# Replacements in an antibody Fv modelled against a phage gp6-like head-tail connector protein

The surface covered by this antibody Fv is a largely polar, helical face of a phage gp6-like head-tail connector protein from Mycobacteriaceae, together with an adjoining loop. No binding was measured, and every structure and outcome described here is a computational prediction.

The target sequence is: MAAVTATQLGAYLNRTLNTTQADAVITMVTSLAESYTRGVGFTDHIPNSEIAAVVLGASARVISNARGLEFSEQYGPQSVAFHAAFGSWTVAEVFCLNRFRRRSA

The starting heavy and light chains are: VH: EVQLVESGGGLVQPGGSLRLSCAASGFLFSYKPMTWVRQAPGKGLEWVSYISRSSKTIYYADSVKGRFTISRDNSKNTLYLQMNSLRAEDTAVYYCARKVSYTDRPVMDVWGQGTLVTVSS VL: DIQMTQSPSSLSASVGDRVTITCQASQDISKYLNWYQQKPGKAPKLLIYDASSLQTGVPSRFSGSGSGTDFTFTISSLQPEDIATYYCQQSDSYHWTFGQGTKVEIK

A model of the two together, with the target as the first chain:
Amino acid sequence: MAAVTATQLGAYLNRTLNTTQADAVITMVTSLAESYTRGVGFTDHIPNSEIAAVVLGASARVISNARGLEFSEQYGPQSVAFHAAFGSWTVAEVFCLNRFRRRSA
Amino acid sequence: EVQLVESGGGLVQPGGSLRLSCAASGFLFSYKPMTWVRQAPGKGLEWVSYISRSSKTIYYADSVKGRFTISRDNSKNTLYLQMNSLRAEDTAVYYCARKVSYTDRPVMDVWGQGTLVTVSS
Amino acid sequence: DIQMTQSPSSLSASVGDRVTITCQASQDISKYLNWYQQKPGKAPKLLIYDASSLQTGVPSRFSGSGSGTDFTFTISSLQPEDIATYYCQQSDSYHWTFGQGTKVEIK
């Protein structure tokens, strides 16, 4: 299990990132992934490698969709600004996350 | 804004107990490991304790092990330090501090302003 | 425990001077050395992590270098607001010890 880092995100995007913004985005995306799986695939709020890959890709999408807006830690995953940049999980992301979601029925 | 605010410091006699609180705001508290660091008057900084995001991993300095208990309530965005069997050498300003997320190592990027604990007869 | 020794324990310099503080670890700590600034009556503030990485929002006159056991912190041109005590901290091994601090004053 490994937390997704701003360094990984910068390498993924082949860009130098604002570390504070990158960290805030990663944390918000991680919290959304954990909510989706209801904690399955997480230990100590840290995702397994498969969910971490989803978090990395979705974080990259948020950074790419920000259009000059710099996210800070104060936005939160439920903020309108964050949701606008995040959009929704992609089909591929849902396919991965569903492997870790508990069935209710 | 990102903030940490300690409270609960005061004057206590040797052998007494005190509970410190650290209220967090402006960030996702449950996704950040936390620490306590203290500073005796006129002295340097000394790490006291560490707690992981969901309390799965906890560390103490040898000088406080068995007497102090770190805990957190993620639903209240609050970090605690229960201090028992207090000694004169525990007299210090106690800071809560947040571990950065972008390194695996305990580097502290946000600090509270501290709360003074005085252990004196 | 890893002992962290800073030098000097205090210094006095003029505005505009280059200031250098060293930190020596009692064993190899790789790059896991951090620098904090503490102004009188205030909480510490992170300046540099992992020997040389500048924290967001920290002025570029601050820099760090080194690896292994010997580390250097530099203020390229001392400003009046840089009056503070500076601490190194190793984050390599459990107990994550701090140096004893270096007090920086203006002449």
């Amino acid at each position: 299990m490994a937390a997704v880092t701003a360094t990984q995100l910068g390498a993924y995007l082949n860009r130098t990132l604002n570390t504070t913004q990158a960290d805030a985005v990663i944390t918000m995306v991680t919290s959304l992934a954990e909510s989706y799986t209801r904690g399955v695939g997480f230990t100590d709020h840290i995702p397994n490698s498969e969910i971490a890959a989803v978090v990395l890709g979705a974080s990259a999408r948020v950074i790419s969709n920000a259009r000059g807006l710099e996210f800070s830690e104060q936005y939160g995953p439920q903020s309108v600004a964050f949701h606008a940049a995040f959009g929704s999980w992609t089909v591929a992301e849902v396919f991965c996350l569903n492997r870790f979601r508990r069935r209710s029925a | 804004e990102v903030q940490l605010v300690e409270s609960g410091g005061g004057l206590v006699q040797p052998g007494g107990s005190l509970r410190l609180s650290c209220a967090a705001s402006g960030f996702l508290f449950s996704y950040k490991p936390m620490t306590w660091v203290r500073q005796a008057p006129g002295k340097g900084l000394e790490w006291v304790s560490y707690i992981s995001r969901s309390s799965k991993t906890i560390y103490y300095a040898d000088s406080v092990k068995g007497r102090f208990t770190i805990s957190r309530d993620n639903s209240k965005n609050t970090l605690y330090l229960q201090m028992n069997s207090l000694r004169a050498e525990d007299t210090a300003v106690y800071y809560c501090a947040r571990k950065v997320s972008y390194t695996d190592r305990p580097v502290m990027d946000v600090w509270g302003q501290g709360t003074l604990v005085t252990v004196s007869s | 425990d890893i002992q962290m020794t800073q030098s000097p324990s205090s210094l006095s310099a003029s505005v505009g001077d280059r200031v250098t503080i060293t930190c020596q670890a009692s064993q190899d700590i790789s790059k896991y050395l951090n620098w904090y600034q503490q102004k009188p009556g205030k909480a510490p503030k992170l300046l540099i992590y992992d020997a040389s990485s500048l924290q967001t929002g920290v002025p570029s006159r601050f820099s760090g270098s080194g690896s292994g056991t010997d580390f250097t912190f530099t203020i390229s041109s001392l400003q009046p607001e840089d009056i503070a005590t500076y601490y190194c901290q190793q984050s390599d091994s459990y107990h994550w010890t701090f140096g004893q601090g270096t007090k920086v004053e203006i002449k």

Numbering runs sequentially along each chain. Binder residues are marked heavy or light, and all others belong to the target.

In the starting model, heavy Tyr31 lies against the helix bearing Thr27, and heavy Lys32 forms a salt bridge with Asp23. Heavy Ser52, Arg53, Ser54 and Lys56 gather around the loop from Asp44 to Ile46. Heavy Phe27 and Arg98 meet Glu73, while light Thr56 hydrogen bonds to Thr20. Each mutant is built on the current lead, the best design so far, and compared with it.

## Heavy Tyr102 to Leu

Heavy Tyr102, in CDR-H3, packs against Ala6 and Thr19. Its replacement by Leu is predicted to be a large setback. The model cannot place the mutant with confidence, and the contacts do not reveal why. The starting design remains the current lead.

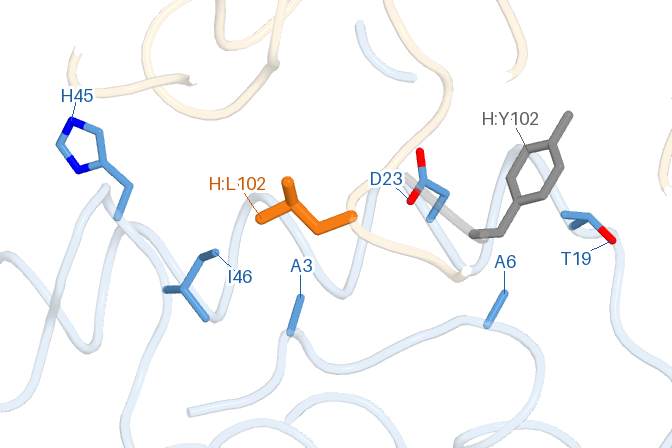
Heavy Tyr102 to Leu is overlaid on the lead's pose, with the old side chain gray, the new one orange, and target residues including Ala6 and Thr19 blue. In every panel, a dashed line is a polar contact in that particular model; the text follows the consensus of the predictions, so the two can differ.

## Heavy Tyr102 to Leu and light Asp92 to Tyr

Consider the same replacement beside Ala6 and Thr19, now joined by Tyr at light Asp92, a CDR-L3 residue with no consistent target contact. The pair is expected to worsen binding greatly. No reliable pose emerges, so the added tyrosine evidently offers no rescue.

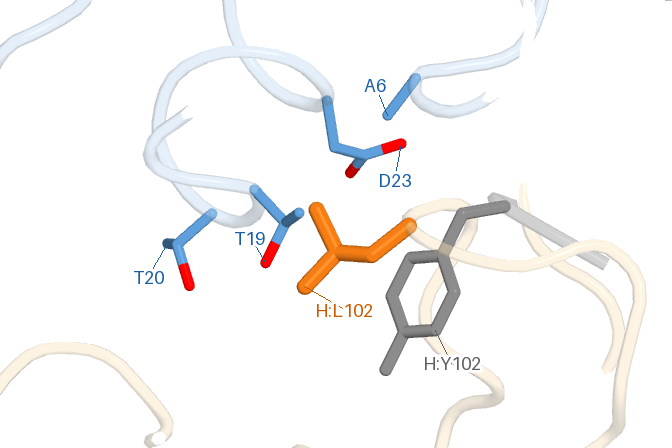
Heavy Tyr102 to Leu is shown near Ala6, Thr19, Thr20 and Asp23.

## Heavy Tyr102 to Asp

Here Asp replaces the ring that rests on Ala6 and Thr19. This mutant should bind far less avidly than the current lead, according to the model. Its placement is uncertain; a carboxylate may be ill suited to these methyl-bearing neighbors and to the nearby Asp23.

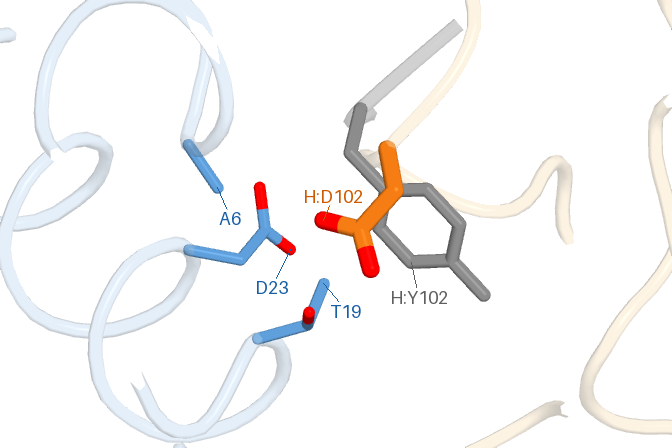
Heavy Tyr102 to Asp is overlaid on the lead's pose beside Ala6, Thr19 and Asp23.

## Heavy Ser54 to Lys

Heavy Ser54, in CDR-H2, sits against Asp44, bonding to it through the backbone, and also hydrogen bonds to His45. Lys at this position yields a much looser predicted binder, with no dependable pose. Although its charge complements Asp44, its long side chain may not fit where the small serine does.

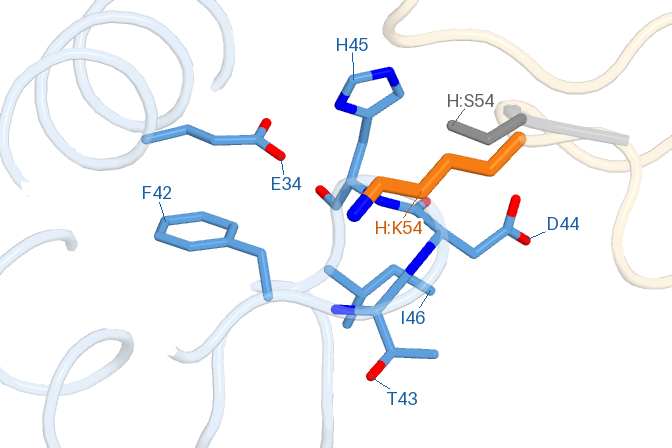
Heavy Ser54 to Lys is overlaid on the lead's pose beside Thr43, Asp44 and His45.

## Heavy Arg53 to Asn and light Thr56 to Arg

Heavy Arg53 lies along Asp44, His45 and Ile46, with hydrogen bonds to the first two, while light Thr56 in CDR-L2 bonds to Thr20. With Asn and Arg in their respective places, the computed interface is far poorer than that of the current lead. The mutant has no convincing pose, and either replacement could be responsible.

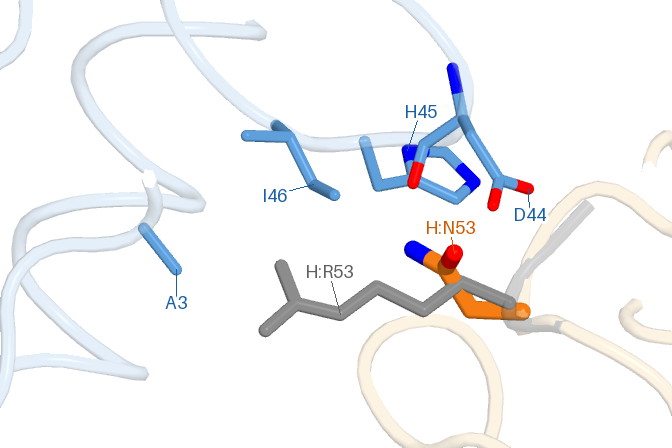
Heavy Arg53 to Asn is overlaid on the lead's pose beside Asp44, His45 and Ile46.

## Heavy Ser30 to Thr and heavy Pro33 to Glu

In CDR-H1, heavy Ser30 only grazes His45, and heavy Pro33 has no lasting contact with the target. Replacing them with Thr and Glu is predicted to be favorable, and both enter the current lead.

Heavy Thr30 now packs against His45, while heavy Glu33 finds no steady partner. The extra methyl group may improve the fit, or removing proline may relax the loop, but the two effects cannot be separated.

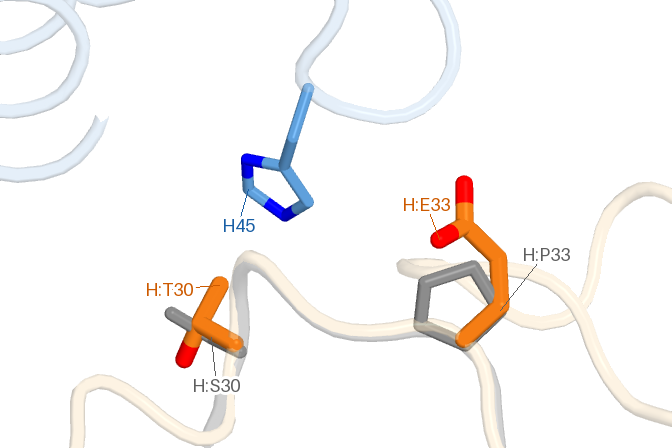
Heavy Ser30 to Thr and Pro33 to Glu are shown with His45.

## Heavy Tyr102 to Leu with Thr30 and Glu33 in place

In the current lead, heavy Tyr102 rests on Thr19 and Asp23. Its replacement by Leu amounts to a predicted improvement and is carried forward.

Heavy Leu102 keeps the Thr19 contact and hydrogen bonds to Thr7 through its backbone, while heavy Ser101 pairs backbone to backbone with Ala6. Heavy Val100 gains packing against Asp23, and heavy Lys32 a hydrogen bond to Thr27, although light Thr56 loses its bond to Thr20. Leucine plausibly lets CDR-H3 settle against the target's main chain. Since the same replacement fares badly in the starting design, its benefit appears to depend on the altered CDR-H1.

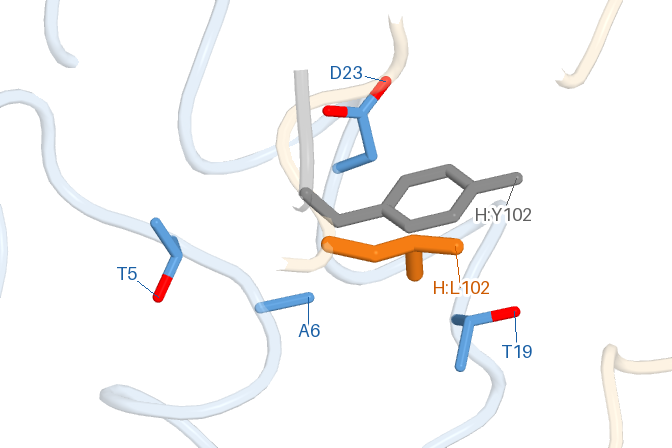
Heavy Tyr102 to Leu is shown with Thr5, Ala6, Thr19 and Asp23.

## Heavy Ser54 to Met and heavy Leu102 to Gly

Consider Met in place of heavy Ser54, whose backbone bonds to Asp44, together with Gly in place of heavy Leu102, which meets Thr7 and Thr19. The combination is expected to weaken binding sharply, and it leaves the pose unresolved. Methionine may crowd the target loop, while glycine gives up packing and may loosen CDR-H3; neither is tested alone.

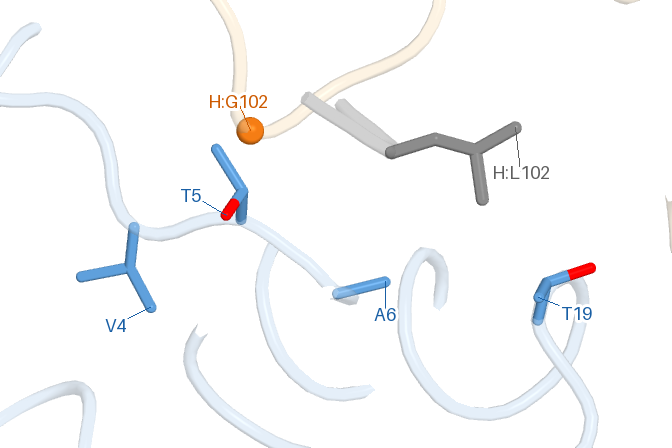
Heavy Leu102 to Gly is overlaid on the lead's pose beside Thr5, Ala6 and Thr19.

## Heavy Tyr31 to Ser and heavy Glu33 to Met

Heavy Tyr31 covers Thr27, Thr30, Ser31 and His45 and hydrogen bonds to Glu34, whereas heavy Glu33 merely brushes Ile46. The mutant with Ser and Met at these positions is predicted to bind much less avidly than the current lead. It cannot be placed reliably. Loss of the broad aromatic contact is a plausible cause, though methionine may contribute.

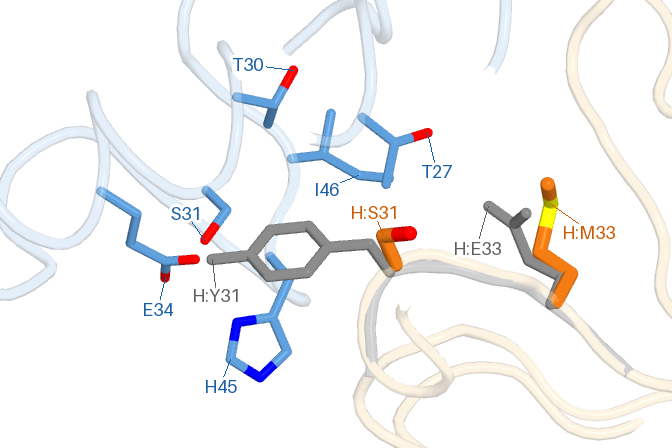
Heavy Tyr31 to Ser and Glu33 to Met are overlaid on the lead's pose near Thr27, Glu34, His45 and Ile46.

## Heavy Tyr31 to Glu

Applied alone, Glu in place of the tyrosine spanning Thr27 to Glu34 yields a far looser binder in the model. Again no pose is trustworthy. Glutamate lacks the flat ring and would probably bring a negative charge near Glu34, where tyrosine can donate a hydrogen bond.

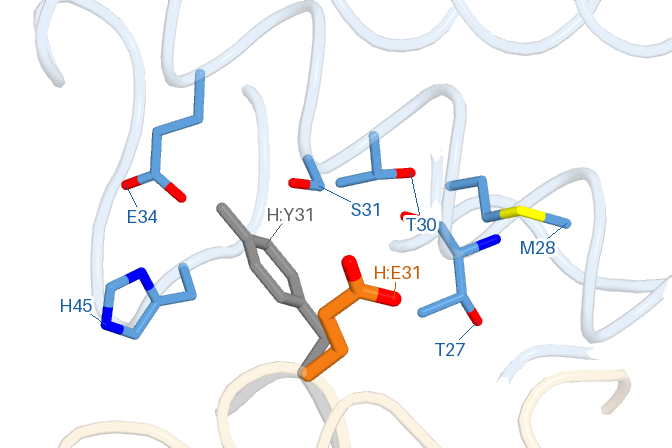
Heavy Tyr31 to Glu is overlaid on the lead's pose beside Thr27, Ser31, Glu34 and His45.

## Heavy Arg53 to Glu

This replacement reverses the charge of the residue lying along Asp44, His45 and Ile46. The predicted interface falls well below that of the current lead. The mutant has no settled position, perhaps because glutamate cannot reproduce arginine's packing and is repelled by Asp44.

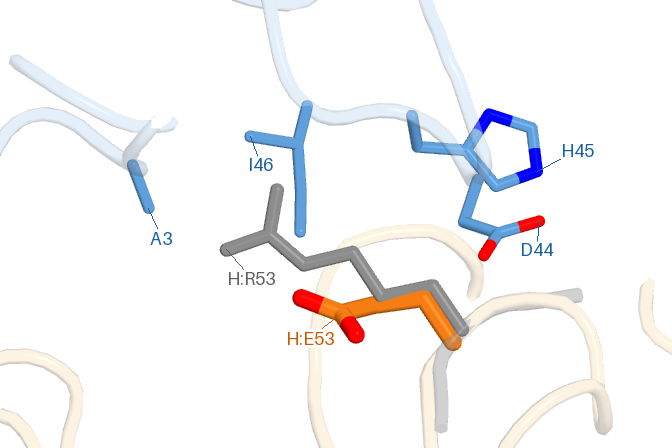
Heavy Arg53 to Glu is shown with Asp44, His45 and Ile46.

## Heavy Thr103 to Ser

Heavy Thr103, in CDR-H3, makes only glancing contact with Thr5 and Thr7. Ser here is computed to be favorable and joins the current lead.

Its own contacts remain just as faint, but heavy Ser101 gains packing against Thr5 and loses a backbone hydrogen bond to Asp23. Removing the branched side chain may let the loop shift toward Thr5, though the contacts do not clearly account for the gain.

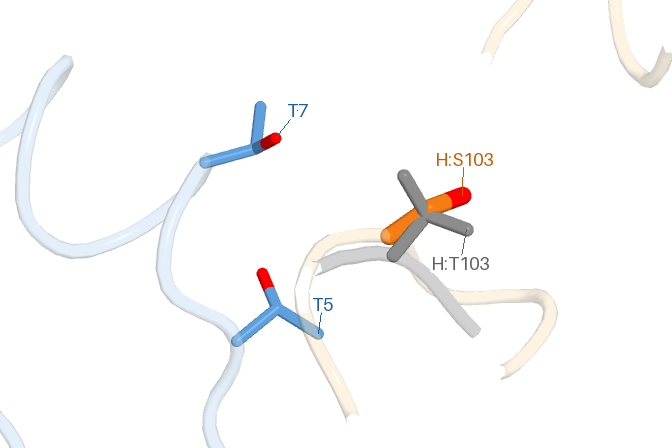
Heavy Thr103 to Ser is shown with Thr5 and Thr7.

## Heavy Arg53 to Pro and heavy Leu102 to Tyr

Pro replaces the arginine on the Asp44 loop, and Tyr returns in place of the leucine beside Thr7 and Thr19. The predicted result is a severe setback, without a credible pose. Two separate contact regions change at once, so this mutant cannot show how much each matters.

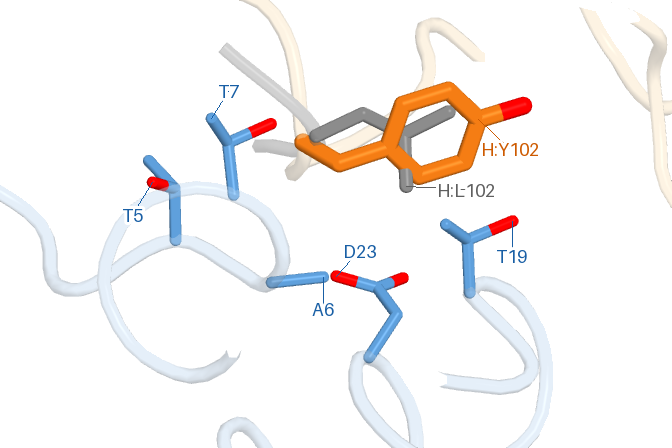
Heavy Leu102 to Tyr is shown with Ala6, Thr7, Thr19 and Asp23.

## Heavy Arg53 to Pro

Consider Pro alone at heavy Arg53, the partner of Asp44, His45 and Ile46. It is expected to worsen binding markedly.

The modelled proline retains only packing against His45, losing both hydrogen bonds. Farther away, heavy Ser101 leaves Thr5, light Tyr49 leaves Thr19, and light Thr56 leaves Asn18. Proline has neither a backbone NH nor arginine's reach, and the distant losses suggest that this position helps orient the whole Fv.

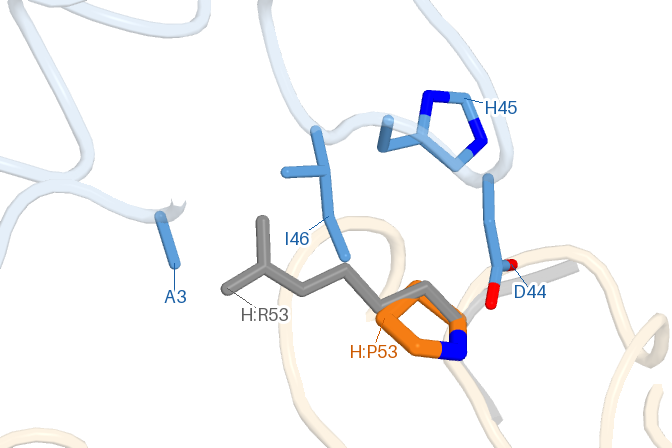
Heavy Arg53 to Pro is shown with Asp44, His45 and Ile46.

## Heavy Arg53 to Lys

Lys preserves the positive charge beside Asp44, His45 and Ile46. This mutant is predicted to bind far less avidly than the current lead, and no firm pose is found. Charge alone therefore seems insufficient; the flat guanidinium group, with its several hydrogen bond donors, probably matters.

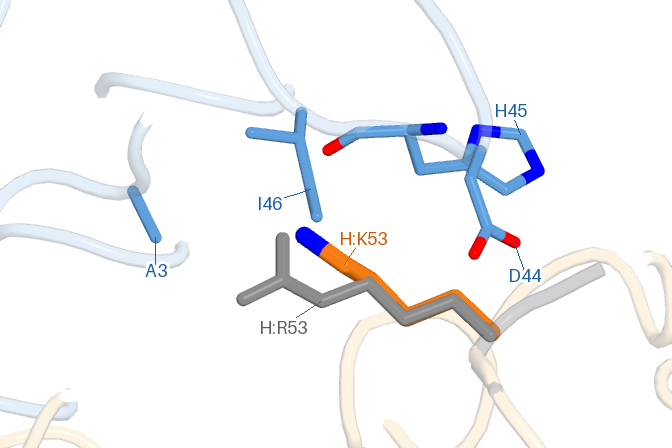
Heavy Arg53 to Lys is overlaid on the lead's pose beside Asp44, His45 and Ile46.

## Heavy Leu102 to Asp

Heavy Leu102 packs against Thr19 while its backbone bonds to Thr7. Asp in its place yields a much weaker predicted binder whose pose is undetermined. As in the starting design, a negative charge near Asp23 seems a poor substitute for nonpolar packing.

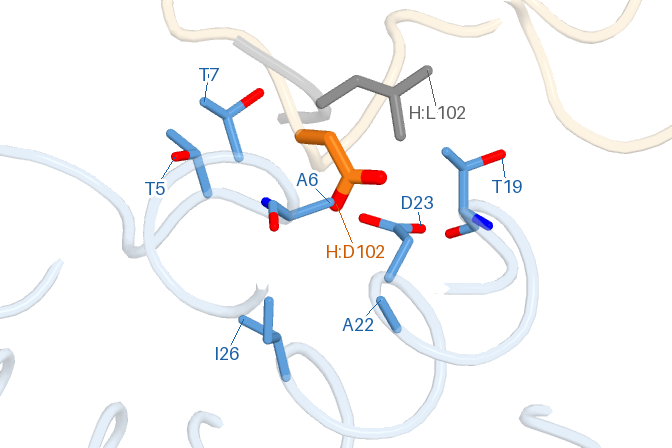
Heavy Leu102 to Asp is overlaid on the lead's pose beside Thr7, Thr19 and Asp23.

## The resulting design and what the predictions favor

The best design carries heavy Ser30 to Thr, Pro33 to Glu, Tyr102 to Leu and Thr103 to Ser, with the light chain unchanged. It is predicted to bind far better than the starting design, and its interface is modelled with confidence.

Its sequences are: VH: EVQLVESGGGLVQPGGSLRLSCAASGFLFTYKEMTWVRQAPGKGLEWVSYISRSSKTIYYADSVKGRFTISRDNSKNTLYLQMNSLRAEDTAVYYCARKVSLSDRPVMDVWGQGTLVTVSS VL: DIQMTQSPSSLSASVGDRVTITCQASQDISKYLNWYQQKPGKAPKLLIYDASSLQTGVPSRFSGSGSGTDFTFTISSLQPEDIATYYCQQSDSYHWTFGQGTKVEIK

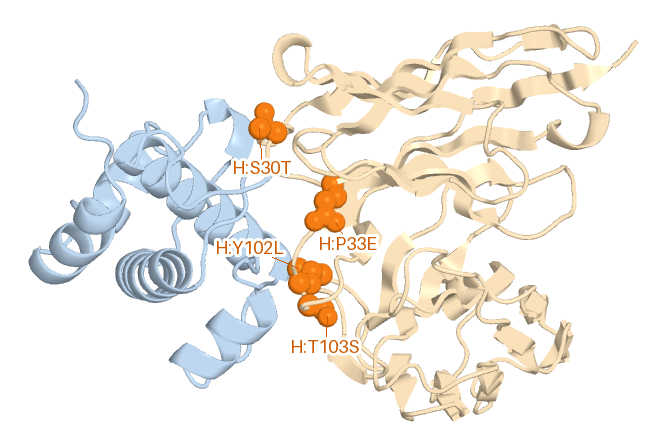
The whole final complex shows the target in pale blue, the binder in pale orange, and side chains that differ from the start as orange spheres.

The predictions favor tyrosine at heavy 31, covering the Thr27 helix and bonding to Glu34, and arginine at heavy 53, lying along Asp44 to Ile46. Small serines at heavy 52 and 54 hydrogen bond to Asp44. With heavy Thr30 and Glu33 present, leucine at heavy 102 and serine at heavy 103 suit a CDR-H3 that pairs with the backbone of Ala6 and Thr7. Heavy Lys32 bridges Asp23 and Glu73, and light Tyr49, Gln55 and Thr56 surround Thr19, although none of these is tested alone.

The predictions disfavor acidic residues at heavy 31, 53 and 102, proline or even lysine at heavy 53, and probably long side chains at heavy 54. This surface appears to reward close fit and hydrogen bonding more than complementary charge alone.